# Nanobody mutations at the interface with a carrier domain-containing protein

The target was a carrier domain-containing protein from Alphaproteobacteria.

Target sequence: MDSTAATDPDAVKERILELARVILKCESVGSQDHFLDLGGDSLVAPVLAGRIETEFGTRPEMEDIFTRSFGELAELVSAASASRR

Starting nanobody, numbered sequentially along its chain: EVQLVESGGGVVQPGGSLRLSCAASGFTGIFDLMYWYRQAAGIERELIASINSQGVTEYVDSVKGRFTISRDNSENTMYLQMNSLRAEDTGLYYCAAMKVYRRTRSVDTYWGQGTLVTVSS

This is the structural model for those sequences.
Amino acid sequence: MDSTAATDPDAVKERILELARVILKCESVGSQDHFLDLGGDSLVAPVLAGRIETEFGTRPEMEDIFTRSFGELAELVSAASASRR
Amino acid sequence: EVQLVESGGGVVQPGGSLRLSCAASGFTGIFDLMYWYRQAAGIERELIASINSQGVTEYVDSVKGRFTISRDNSENTMYLQMNSLRAEDTGLYYCAAMKVYRRTRSVDTYWGQGTLVTVSS
Repeated sequence: MDSTAATDPDAVKERILELARVILKCESVGSQDHFLDLGGDSLVAPVLAGRIETEFGTRPEMEDIFTRSFGELAELVSAASASRR
Repeated sequence: EVQLVESGGGVVQPGGSLRLSCAASGFTGIFDLMYWYRQAAGIERELIASINSQGVTEYVDSVKGRFTISRDNSENTMYLQMNSLRAEDTGLYYCAAMKVYRRTRSVDTYWGQGTLVTVSS
């Protein structure tokens, strides 16, 4: 949709929350939610990482997916995306 | 103490093959996720392949179709079969293994020291 979303931290966060919602099949996902608390597991973690890489050009660490809130994850993705190219 | 030891690195010509192994010791149980990273000089390391405890695999696009990750839970060992190697595949290959603790939202991650793969042109 909008390529400027990849550089705006709030837009990156909204997109990551939506990716998580779709992949985890949840009704809603907020920035304080955690992947494991919403039913994430080692089957879907690499899938989420791959989708984030496709959209933002950076792949989060597996540890971050399993341990951080989605808001924290979005901050890491934003920072890494901004420093690439 | 948990230790991961990689082996199988070496020098090959472009188009060649190598098979890497990663043997874990000191861990009772089955890791939830095992994976390979590679690192070329001056570049951040990159995840290239992962496999979960049920054998489900994931690959990055640059190696898809050329590399195959597998694991043998009875020997606590992971493998990476690398075919059609290219100069760009040169680097230090690290294995990693992860145990996930859902109740506390935490992980234990273990790393090997790496095995060098050189694809000479």

All structures and changes in binding were predicted by computation, not measured.

## CDR3 and the neighboring loops

The first design changed the binder's asparagine 52 to arginine in CDR2 and valine 107 to alanine in CDR3, and it scored far below the starting nanobody. Asn52 had rested against target Ser42, and Val107 against the target's helical Glu63, Phe66 and Thr67. The new complex could not be modelled reliably, so crowding by arginine and lost packing with alanine were only possible explanations.

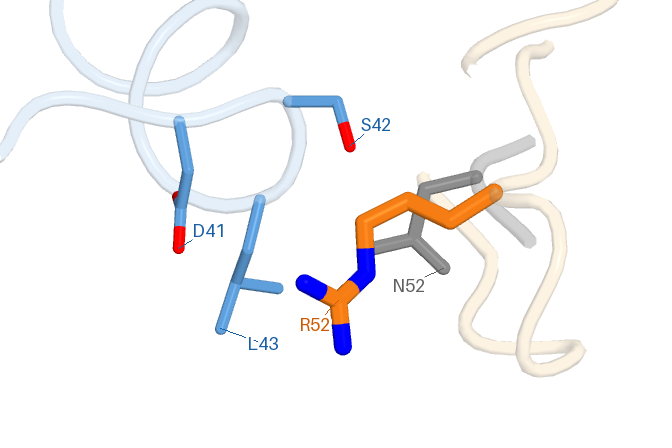
Asparagine 52 to arginine near target Asp41, Ser42 and Leu43, with the old side chain in gray, the new one in orange and target residues in blue. Only one of the repeated predictions is pictured each time, with dashes for its possible hydrogen bonds; some don't hold up in repeat predictions, and the text doesn't count them.

Mutating tyrosine 101 to arginine and serine 106 to phenylalanine, both in CDR3, gave a poorer predicted binder than the start. The original residues had only grazed target Leu36 and Thr67, respectively, and neither replacement held a steady contact. Such marginal losses did not readily explain the result.

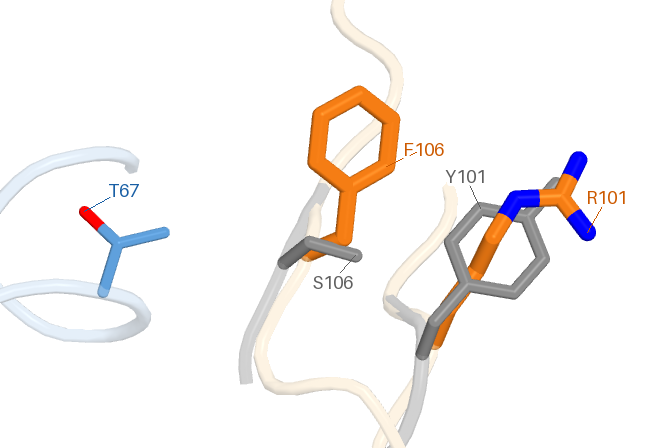
Serine 106 to phenylalanine and tyrosine 101 to arginine, with target Thr67.

A design combining aspartate 32 to serine in CDR1 with valine 100 to leucine in CDR3 was disfavored by the calculation. Ser32 kept the backbone hydrogen bond to target Ser42, and Leu100 still lay against target Leu36 and Phe66. Elsewhere, binder Thr109 lost its hydrogen bond to target Glu63, suggesting a shift in CDR3 that could not be assigned to either mutation.

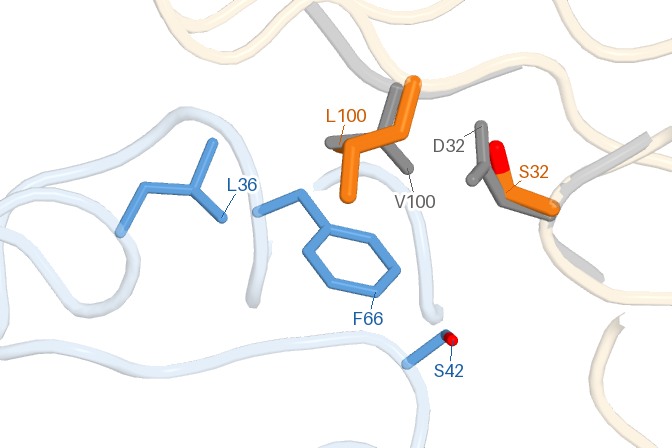
Valine 100 to leucine and aspartate 32 to serine, with target Leu36, Ser42 and Phe66.

With threonine 104 changed to glutamine and aspartate 108 to proline in CDR3, the modelled interaction got weaker. Neither original residue had touched the target consistently, and the variant had no dependable docking arrangement. Proline restricts the backbone and may have distorted the loop, but the contacts offered no explanation.

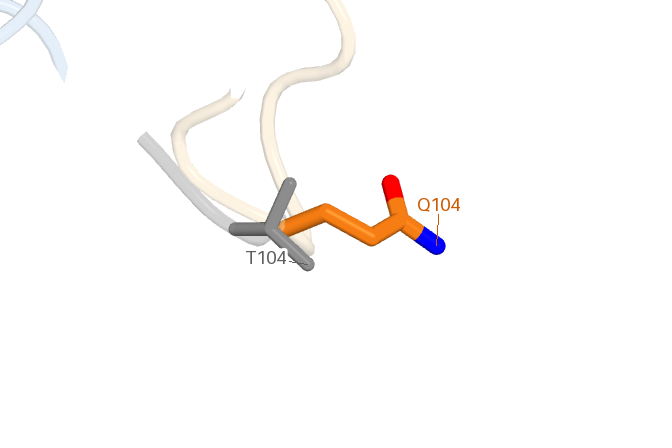
Threonine 104 to glutamine, with no target residue near enough to be shown.

Changing tyrosine 101 to aspartate and arginine 102 to methionine in CDR3 was predicted to destabilize the complex greatly. Arg102 had leaned on target Leu36 and hydrogen-bonded to the backbone of target Leu36 and Gly40. A methionine side chain cannot donate such bonds, which may have mattered, although the variant's placement was uncertain and Asp101 could also have contributed.

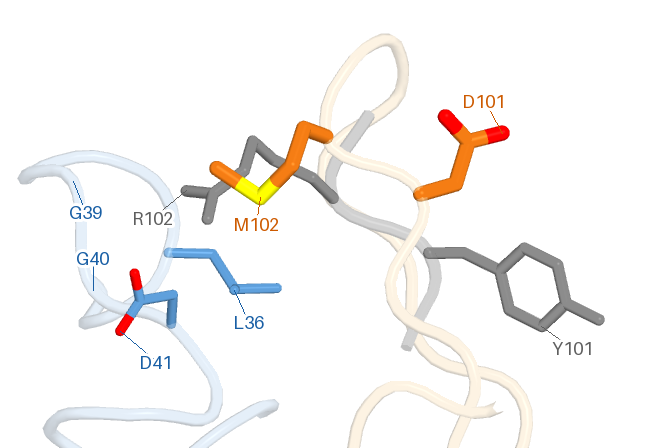
Arginine 102 to methionine and tyrosine 101 to aspartate, with target Leu36, Gly39, Gly40 and Asp41.

## The target surfaces around Pro46 and Asp37

The next design changed asparagine 52 to serine and glutamate 58 to aspartate in CDR2, along with arginine 105 to tyrosine in CDR3. It scored below the starting nanobody, still the best design so far. Ser52 reached target Leu43 as well as Ser42, while Asp58 stayed against target Pro46 and added a salt bridge to target Arg59. Tyr105 remained on target His34 but replaced the salt bridge to target Asp37 with packing and a hydrogen bond. Added contacts therefore did not guarantee a better prediction.

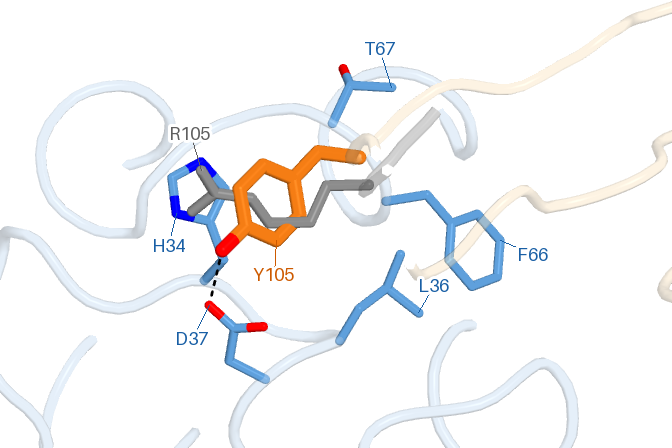
Arginine 105 to tyrosine among target His34, Leu36, Asp37, Phe66 and Thr67.

Together, leucine 33 to lysine in CDR1, glutamate 58 to tryptophan in CDR2 and tyrosine 101 to tryptophan in CDR3 made a much poorer predicted binder. Leu33 had sat against target Met62, and Glu58 against target Pro46. No trustworthy arrangement emerged for the variant. A charge beside the nonpolar methionine was one plausible cost, and the bulk of the tryptophans was another.

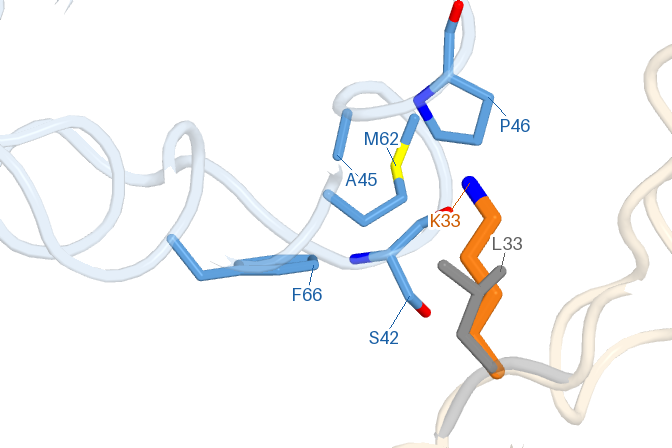
Leucine 33 to lysine, with the variant overlaid on the earlier design's pose near target Ser42, Pro46, Met62 and Phe66.

The pairing of valine 56 to arginine in CDR2 with arginine 105 to tyrosine in CDR3 weakened the modelled interaction. Arg56 met target Leu43 as valine had, but brought a charge toward a hydrophobic side chain. Tyr105 covered target His34, Leu36 and Asp37, again exchanging the salt bridge for a hydrogen bond. Both designs containing this tyrosine had scored lower, though neither isolated it.

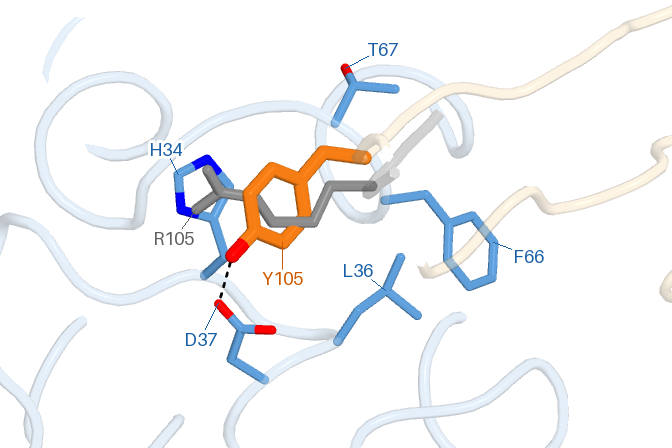
Arginine 105 to tyrosine, shown with target His34, Leu36, Asp37, Phe66 and Thr67.

When glutamate 58 was mutated to leucine in CDR2, with arginine 102 to asparagine and arginine 105 to glycine in CDR3, the design was strongly disfavored by the calculation. Its position on the target was unresolved. Asparagine was perhaps too short to reach the target backbone as Arg102 had, and glycine offered no side chain to target His34 or Asp37. The effect of Leu58 could not be separated out.

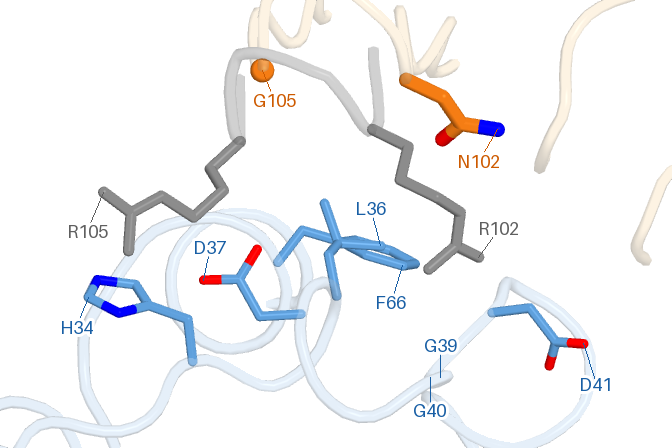
Arginine 102 to asparagine and arginine 105 to glycine, overlaid on the earlier design's pose near target His34, Leu36, Asp37 and Gly40.

Another CDR3 design, arginine 105 to glutamine with threonine 109 to arginine, scored far below the start. Both original residues had engaged acidic target side chains, Arg105 through its salt bridge to Asp37 and Thr109 through its hydrogen bond to Glu63. Arginine might have suited Glu63 in charge yet been too large for the site, but the modelled complex was too uncertain to tell.

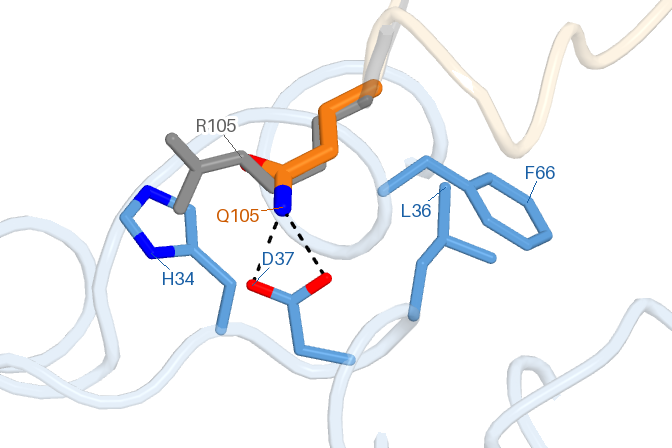
Arginine 105 to glutamine beside target His34, Leu36, Asp37 and Phe66.

## CDR2 against target Leu43 and Pro46

Mutating asparagine 52 to serine and glutamine 54 to aspartate in CDR2 was predicted to stabilize the complex, and this became the best design so far. The smaller Ser52 contacted target Leu43 in place of Ser42, and Asp54 brushed the same leucine, whereas Gln54 had made no lasting contact. The loop may have settled more comfortably there. Ser52 had also appeared in a disfavored design, so its own contribution remained unclear.

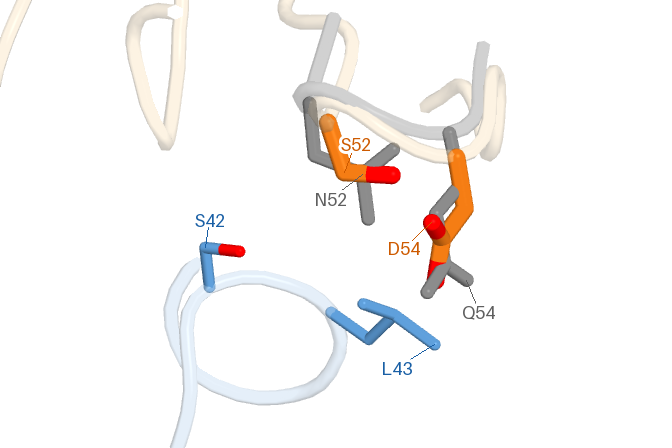
Asparagine 52 to serine and glutamine 54 to aspartate, with target Ser42 and Leu43.

On that background, threonine 57 to alanine and glutamate 58 to asparagine in CDR2 made the modelled interaction stronger, and both were carried forward. Position 57 had no persistent target contact before or after, and Asn58 lay against target Pro46 as glutamate had. A compact, neutral amide may have suited the nonpolar proline ring better than a carboxylate, but the unchanged contacts did not establish a cause.

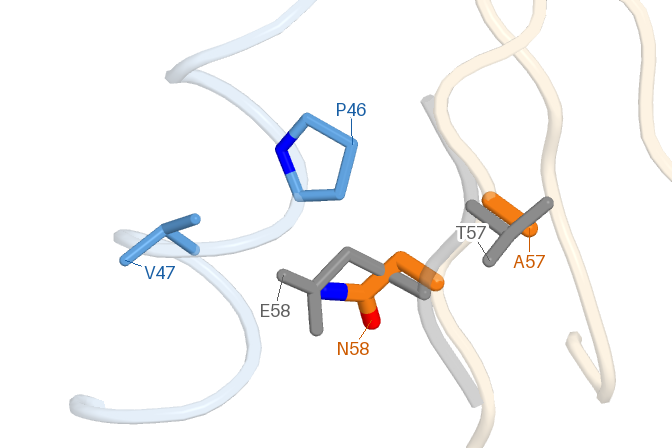
Glutamate 58 to asparagine and threonine 57 to alanine, with target Pro46 and Val47.

## The target's nonpolar face at Leu36, Met62 and Phe66

A design adding tyrosine 35 to methionine in CDR1, with valine 100 to isoleucine and arginine 105 to leucine in CDR3, was favored by the calculation and became the best design so far. Met35 nestled against target Met62, which tyrosine had only skimmed, and Ile100 retained target Leu36 and Phe66. Leu105 gave up the salt bridge and lay across target His34, Leu36 and Asp37. Better hydrophobic fit was a reasonable inference for the group, and the salt bridge evidently was dispensable in this combination.

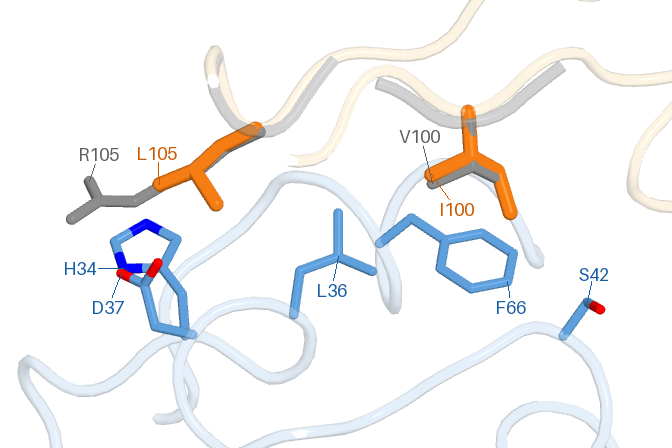
Arginine 105 to leucine and valine 100 to isoleucine, with target His34, Leu36, Asp37 and Phe66.

Changing serine 50 to leucine and aspartate 54 to alanine in CDR2 left predicted binding about the same, and neither mutation was kept. Leu50 pressed against target Pro46 and Met62, where serine had only brushed the proline, and binder Leu33 gained target Phe66. However, binder positions 52 and 54 lost target Leu43, framework Leu47 lost target Arg59, and Asp32 lost its backbone hydrogen bond to target Ser42. The gains and losses appeared to cancel.

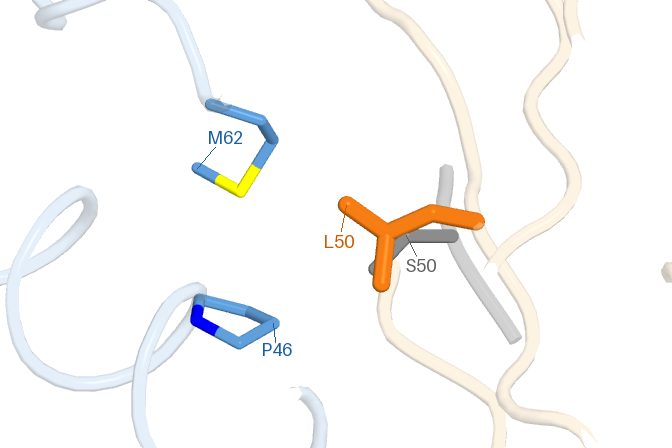
Serine 50 to leucine beside target Pro46 and Met62.

The combination of asparagine 58 to methionine in CDR2 with methionine 98 to tyrosine and leucine 105 to isoleucine in CDR3 scored far below the best design so far. Met58 kept target Pro46. Tyr98 kept target Met62, Glu63 and Phe66 and added a hydrogen bond to the Glu63 backbone, while binder Leu33 gained target Phe66. Ile105 stayed on target His34 but left Leu36 and Asp37 for Thr67. That shift, or the rigid ring at position 98, may have been costly, although the contacts did not fully explain so large a decline.

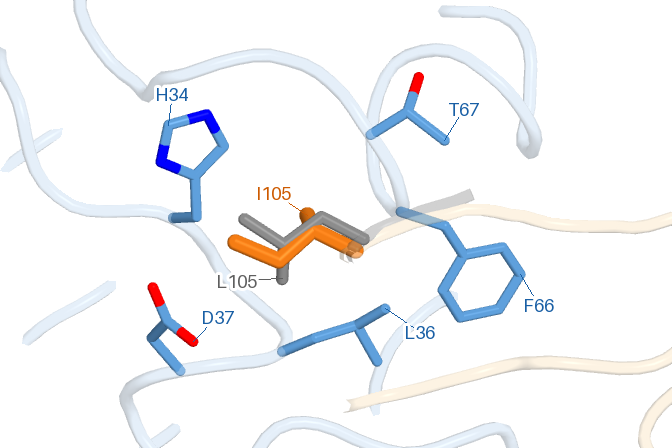
Leucine 105 to isoleucine among target His34, Leu36, Asp37, Phe66 and Thr67.

Mutating methionine 35 to tryptophan in CDR1 and valine 56 to glycine in CDR2 produced a poorer predicted binder, which was not retained. Trp35 still met target Met62, but Gly56 scarcely reached target Leu43. A new salt bridge from binder Arg45 to target Glu61 appeared, as did packing of binder Thr109 against target Glu63. These gains may have been outweighed by the missing valine side chain or the size of tryptophan.

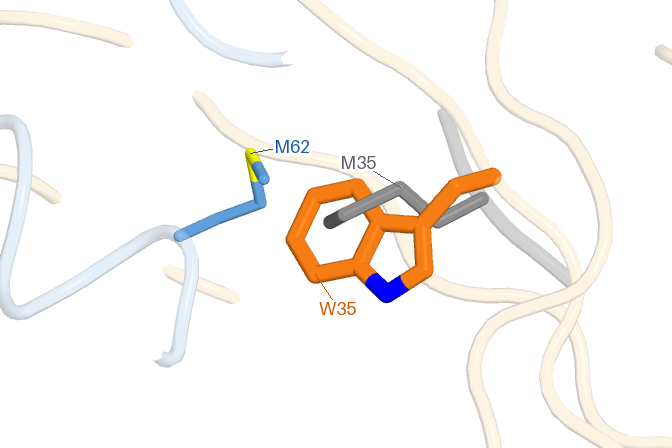
Methionine 35 to tryptophan beside target Met62.

## The interface as a whole

The best design overall carried Met35, Ser52, Asp54, Ala57, Asn58, Ile100 and Leu105. It scored far above the starting nanobody, and its interface was predicted with confidence.

Final sequence: EVQLVESGGGVVQPGGSLRLSCAASGFTGIFDLMMWYRQAAGIERELIASISSDGVANYVDSVKGRFTISRDNSENTMYLQMNSLRAEDTGLYYCAAMKIYRRTLSVDTYWGQGTLVTVSS

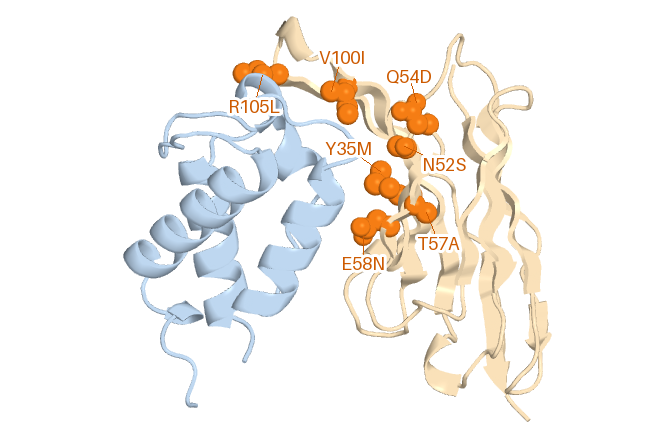
The final complex, with the target in pale blue, the binder in pale orange and side chains that differ from the start as orange spheres.

The predictions favored a binder that covered this target with medium-sized nonpolar side chains. In CDR3, Met98 and Val107 lay on the target helix around Glu63 and Phe66, Ile100 spanned target Leu36 and Phe66, and Leu105 covered target His34, Leu36 and Asp37. In CDR1, Leu33 and Met35 met target Met62. Hydrogen bonds came from binder Arg102 to the target backbone and from the backbone of binder Asp32 to target Ser42. The favored CDR2 was compact, with small Ser52 and nonpolar Val56 at target Leu43 and neutral Asn58 at target Pro46.

The calculation disfavored designs that replaced binder Arg102, trimmed Val56 or Val107, placed long, positively charged side chains at 33, 52, 56 or 109, or introduced large aromatic rings at 35, 58, 98 or 105. Shape also seemed to matter, since leucine at 100 and isoleucine at 105 appeared only in poorer predicted binders. Every design changed several residues at once, so these preferences were inferred from combinations of mutations.